# Mutations in a minibinder against S-adenosylmethionine decarboxylase proenzyme

Target, S-adenosylmethionine decarboxylase proenzyme from Actinomycetes (possibly a single domain): MSIDAGTLQPVGLFTGQHVLAELEGVSAELLDDEQFLTDALNSALDRSQATVCDVISKRFDPQGVTVLALLSESHASLHSYPENGSIFIDVFTCGNRAQPERAVNLLAESLNPTNVNCRTIRRGHDYETGLT

Starting binder: GKSARELLQEMARENGLPPDFSEASEEEAEALIEMADGEMVSASPKMKREYAEVELELYERLNRLRRQ

All structures and binding effects described here were predicted by computation, and none was measured.

## 1. R67L

The first candidate, R67L, was predicted to be highly advantageous and became the running best. Near the end of the binder's third helix, Arg67 had formed a salt bridge with target Glu83, hydrogen-bonded to the backbone of target Gln63 and lain against that residue and Tyr81. Leu67 instead packed against target Pro62 and Glu83.

Elsewhere, binder Asn63 took over the hydrogen bond to the Gln63 backbone, while binder Arg49 and Ala52 gained packing against target Asp54 and Ile56, respectively. A compact nonpolar side chain may have let the helix settle better along the target than the long, flexible arginine had.

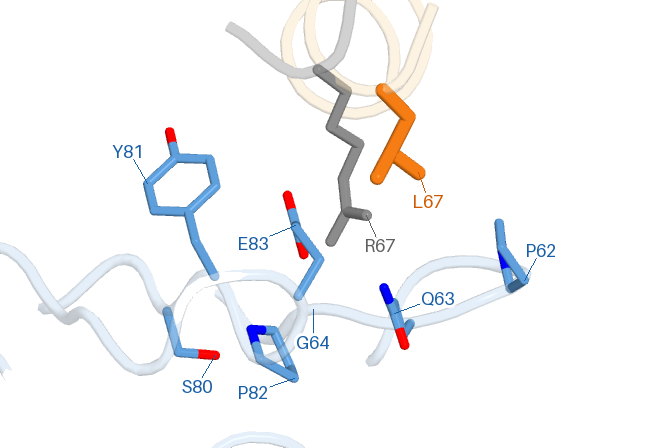
R67L near target Pro62, Gln63, Tyr81 and Glu83, with the old side chain in gray, the new one in orange and target residues in blue. Only one of the repeated predictions is pictured each time, with dashes for its possible hydrogen bonds; the text goes by what most predictions agree on, which may be fewer bonds.

## 2. D37Y

D37Y was predicted to be severely damaging and was discarded. Asp37, in the binder's second helix, had contacted target His75 and Arg123 in the starting design but had no stable partner in the running best. With tyrosine there, the binder could not be placed reliably on the target, and the contacts offered no explanation.

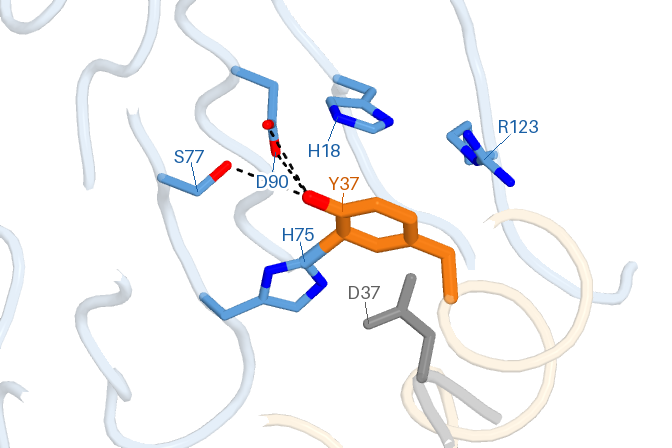
D37Y beside target His18, His75 and Arg123.

## 3. E55D

Shortening a third-helix side chain through E55D was predicted to be very damaging. Binder Glu55 had only grazed target Leu68, yet the aspartate candidate had no dependable binding arrangement. Aspartate keeps the charge but favors helices less than glutamate, so the cost may have arisen within the binder. The running best was unchanged.

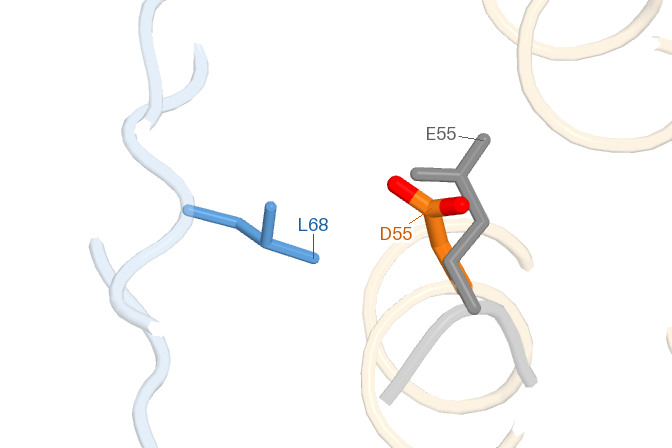
E55D near target Leu68, with the candidate superimposed on the earlier design's pose.

## 4. D37Y and R64E

Together, D37Y and R64E were predicted to be strongly damaging, and the pair was dropped. Unlike the unengaged aspartate, binder Tyr37 packed against and hydrogen-bonded to target His18 and His75. Binder position 64, in the third helix, made no lasting contact as either arginine or glutamate.

Binder Arg49 lost its packing against target Asp54, and binder Tyr59 lost its packing against target Thr66. These losses may have outweighed the tyrosine's new interactions, although the effects of the two mutations could not be separated.

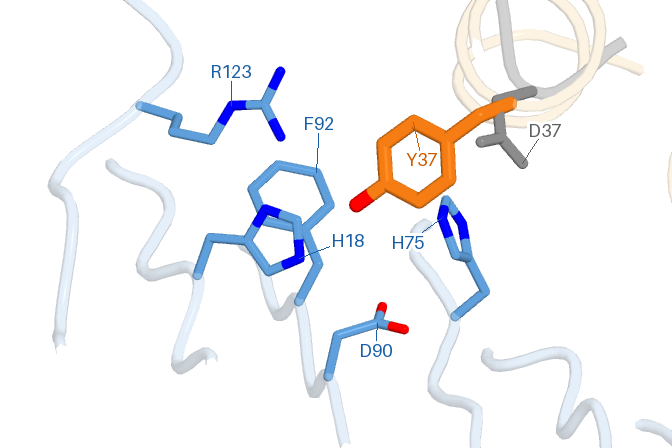
D37Y with target His18, His75, Asp90 and Phe92.

## 5. E60W

The E60W mutation was predicted to be markedly damaging and was not retained. In the third helix, binder Glu60 had paired with target Lys58 in a salt bridge while resting against target Phe60. The tryptophan candidate yielded no credible complex. Its large neutral ring could not reproduce the charge pairing, which probably mattered more than any aromatic contact it might have offered.

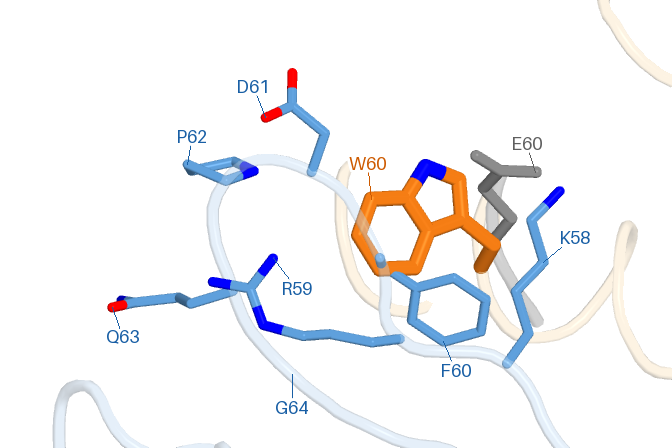
E60W near target Lys58 and Phe60, overlaid on the earlier design's pose.

## 6. L56W

L56W was predicted to be severely damaging, so the running best kept its leucine. Binder Leu56 lay in the middle of the third helix, against the target's strand residues Ile56, Ser57, Lys58, Thr66 and Leu68. With tryptophan, the binder's position became uncertain. The likely cause was a ring too bulky to fit between the helix and the strands.

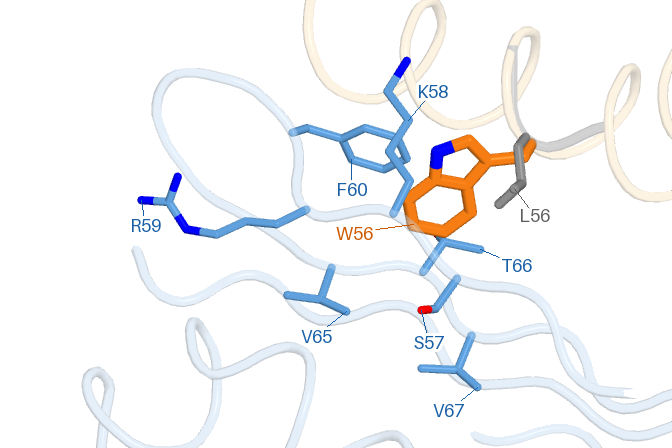
L56W beside target Ser57, Lys58 and Thr66, with the candidate placed on the earlier design's pose.

## 7. Y59W

Exchanging one aromatic residue for another, Y59W was predicted to be highly damaging and was set aside. Tyr59, a helical turn beyond binder Leu56, had packed against target Phe60, Thr66 and His79. Trp59 retained only His79, and the binder shifted on the target.

Binder Arg49 also lost its packing against target Asp54, and binder Asn63 lost its hydrogen bond to the target Gln63 backbone. This suggested that the site depended on tyrosine's shape as well as its aromatic character.

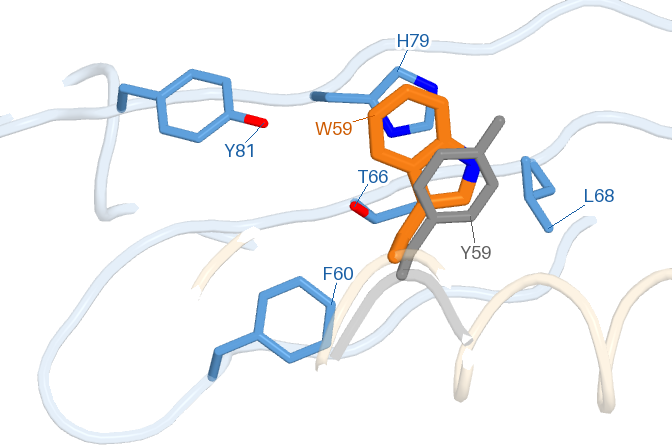
Y59W among target Phe60, Thr66, Leu68 and His79.

## 8. Q9E and D37Y

The candidate combining Q9E and D37Y was predicted to be very damaging and was not carried forward. Position 9, in the binder's first helix, had no persistent target contact before or after mutation. Binder Tyr37 packed against target His18, His75 and Asp90 and hydrogen-bonded to His75 and Asp90, where aspartate had held nothing consistently. These added contacts did not account for the decline, and they showed that more interactions need not mean better predicted binding.

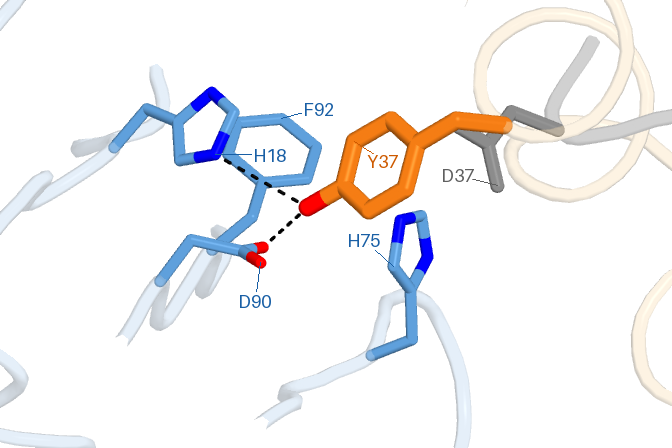
D37Y near target His18, His75, Asp90 and Phe92.

## 9. L56G and L67A

Trimming both leucines with L56G and L67A was predicted to be strongly damaging. Binder Leu56 had covered the target strands around Ile56, Thr66 and Leu68, and binder Leu67 had rested on target Pro62 and Glu83. Without them, no reliable complex emerged. Both mutations removed nonpolar surface, and glycine may also have destabilized the helix, but neither could be blamed individually. Both leucines were kept.

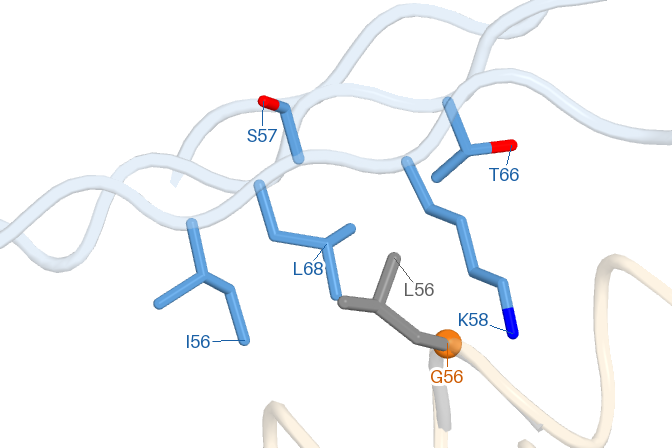
L56G facing target Ile56, Lys58, Thr66 and Leu68, superimposed on the earlier design's pose.

## 10. R49L and E60K

R49L with E60K was predicted to be severely damaging, leaving the running best in place. Early in the third helix, binder Arg49 had formed a salt bridge with target Asp54 and packed against it and Ile56. Binder Glu60 had paired with target Lys58 and touched Phe60.

The candidate had no well-defined placement. Leucine removed one complementary charge, while lysine put a positive charge opposite target Lys58. Either change, or both, could have caused the loss.

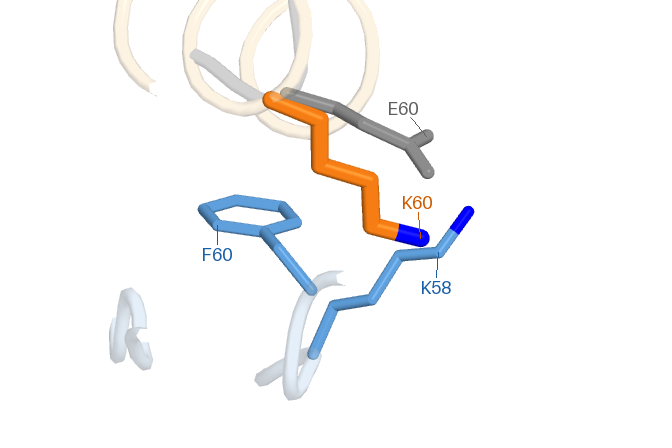
E60K next to target Lys58 and Phe60, overlaid on the earlier design's pose.

## 11. R66E

A charge reversal, R66E, was predicted to be highly damaging and was rejected. Near the end of the third helix, binder Arg66 had lain against target Tyr81 and hydrogen-bonded to it. The glutamate candidate could not be positioned with any certainty. Arginine's flat, positive tip suits an aromatic ring, and the shorter, negative glutamate was probably a poor substitute.

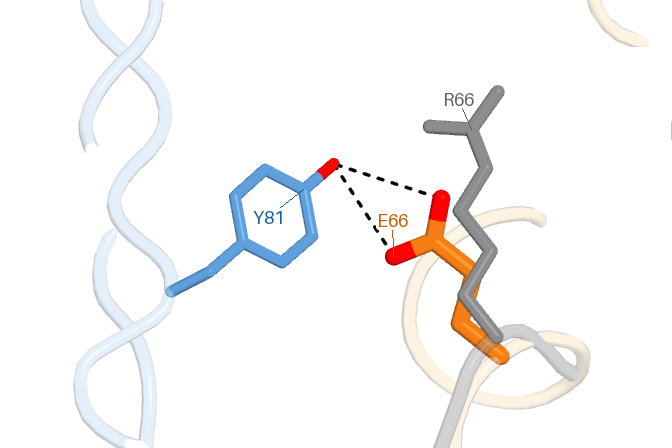
R66E beside target Tyr81.

## 12. K48F

K48F was predicted to be markedly damaging and was also left behind. Binder Lys48, early in the third helix, had only brushed target Leu70 and Leu71. Although those nonpolar neighbors might seem to suit phenylalanine, the candidate gave no trustworthy complex. The marginal original contacts did not explain so large an effect.

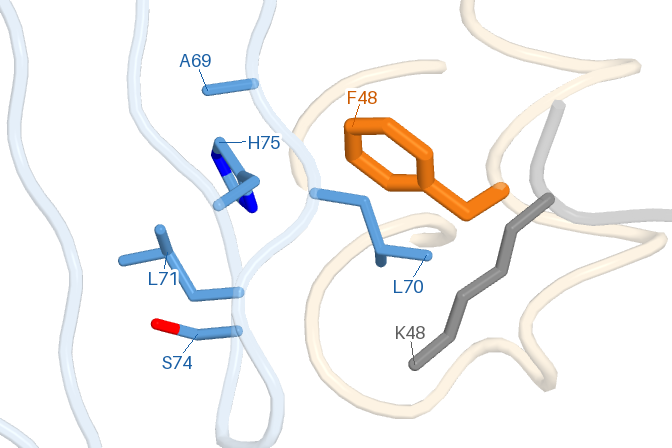
K48F near target Leu70 and Leu71.

## 13. N63H

N63H was predicted to be advantageous, and this candidate replaced the running best. In the third helix, binder Asn63 had packed against target Phe60 and hydrogen-bonded to the target Gln63 backbone. His63 kept Phe60, added packing against target Tyr81 and hydrogen-bonded to target Glu83 instead. A small polar ring plausibly suited this mix of aromatic and acidic neighbors.

Binder Tyr59 gained contact with target Leu68, and binder Leu67 moved from target Pro62 to Tyr81. The improvement came even though binder Arg49 lost its packing against target Asp54 and binder Arg66 lost its hydrogen bond to Tyr81.

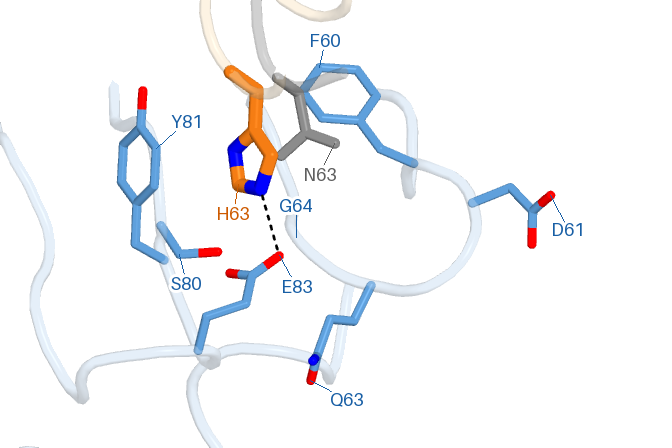
N63H with target Phe60, Gln63, Tyr81 and Glu83.

## 14. H63Y

A larger ring at the same position, H63Y, was predicted to be damaging, and histidine stayed. Binder Tyr63 preserved the packing against target Phe60 and Tyr81 and the hydrogen bond to target Glu83. It also reached target Gly64 and hydrogen-bonded to the target Gln63 backbone. The contacts did not explain the setback, although tyrosine may have been too long to sit comfortably against the loop.

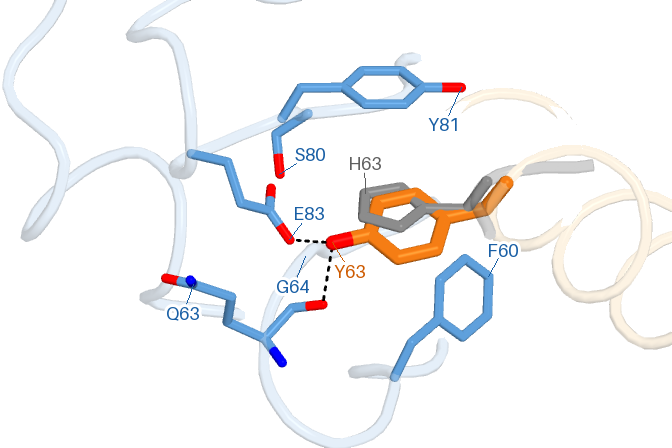
H63Y among target Phe60, Gln63, Gly64, Tyr81 and Glu83.

## 15. L56V

L56V was predicted to be tolerated, with essentially no change, and the running best retained leucine. Binder Val56 still met target Lys58 and Leu68 but no longer reached Ile56, Ser57 or Thr66. Binder Ala52 and Tyr59 lost contact with target Ile56 and Leu68, respectively.

In return, binder Asp37 packed against target His75, and binder Arg66 regained its hydrogen bond to target Tyr81. Position 56 thus appeared to accept a somewhat smaller aliphatic side chain, in contrast to the bulky tryptophan.

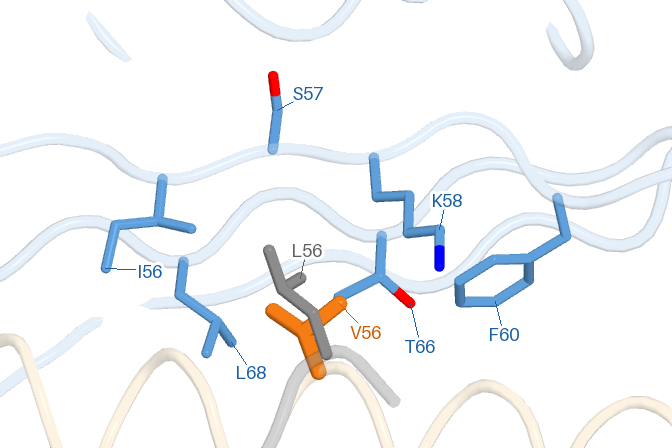
L56V facing target Ile56, Lys58, Thr66 and Leu68.

## 16. Y59R

The Y59R mutation was predicted to be very damaging and was not adopted. Binder Tyr59 had been seated against target Thr66, Leu68 and His79, whereas the arginine candidate lacked a convincing bound arrangement. A flexible, charged side chain was probably ill suited to this uncharged patch. Together with Y59W, the result pointed to a specific fit for tyrosine.

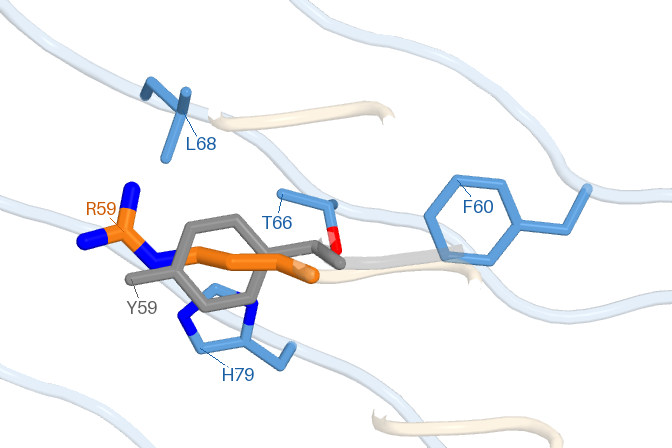
Y59R near target Thr66, Leu68 and His79, with the candidate placed on the earlier design's pose.

## 17. D37Y and E55Q

In combination, D37Y and E55Q were predicted to be advantageous, and both entered the running best. Binder Tyr37 packed against target His75, which Asp37 had not engaged consistently. Binder Gln55, like the glutamate before it, only skimmed target Leu68, and binder Arg66 recovered its hydrogen bond to target Tyr81.

Glutamine removed a charge while keeping the length and helix compatibility that aspartate had lacked. However, E55Q was never tested alone, and the earlier, unfavorable D37Y candidates all lacked His63. The gain therefore could not be assigned to either mutation.

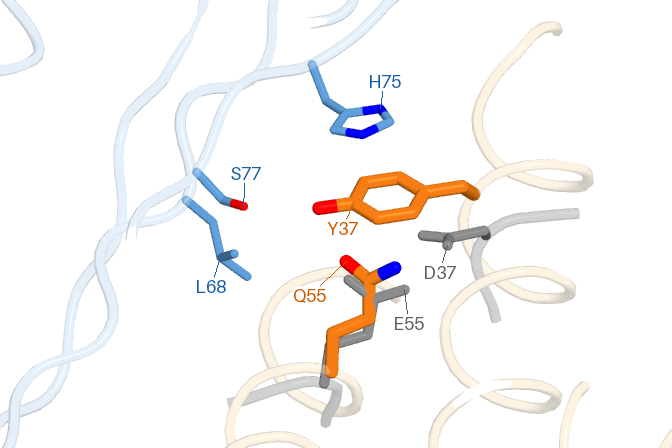
D37Y and E55Q with target Leu68, His75 and Ser77.

## Overall best design

The best design carried D37Y, E55Q, N63H and R67L. It was predicted to bind far better than the starting design, and its interface was modelled with confidence.

Final binder: GKSARELLQEMARENGLPPDFSEASEEEAEALIEMAYGEMVSASPKMKREYAEVQLELYERLHRLRLQ

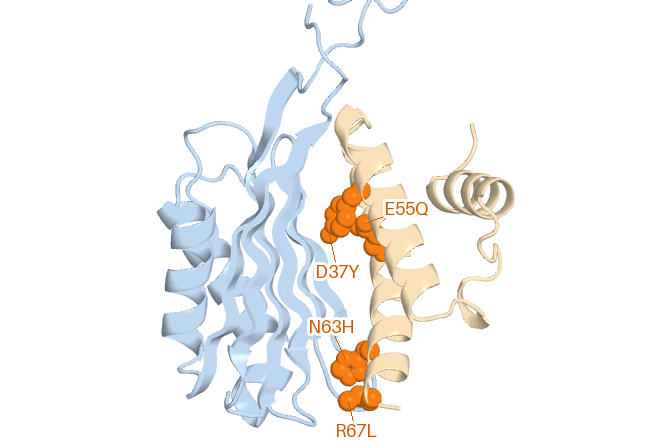
The final complex, with the target in pale blue, the binder in pale orange and side chains that differ from the start as orange spheres.

## What the predictions favored for this target

The predictions favored a helix laid across the target's strands. At its center, binder position 56 called for a medium-sized aliphatic residue, leucine or valine, against target Lys58 and Leu68. Position 59 preferred tyrosine against target Thr66, Leu68 and His79, while binder Ala52 packed against target Ile56 and Leu70. Complementary charges flanked this core, with binder Arg49 opposite target Asp54 and binder Glu60 opposite target Lys58.

Around target Tyr81 and Glu83, the favored binder residues were histidine at 63, arginine at 66 and leucine at 67. The second helix added a salt bridge from binder Glu34 to target Arg123 and packing of binder Met40 on target Leu70. Binder Tyr37 met target His75 but was favorable only in a design that also held Gln55 and His63.

The predictions argued against tryptophan at binder positions 56, 59 and 60, arginine at 59, tyrosine at 63 and glutamate at 66. They also disfavored stripping both leucines or disrupting both flanking salt bridges. Even lightly contacting positions were sensitive, making phenylalanine at 48 and aspartate at 55 further choices to avoid.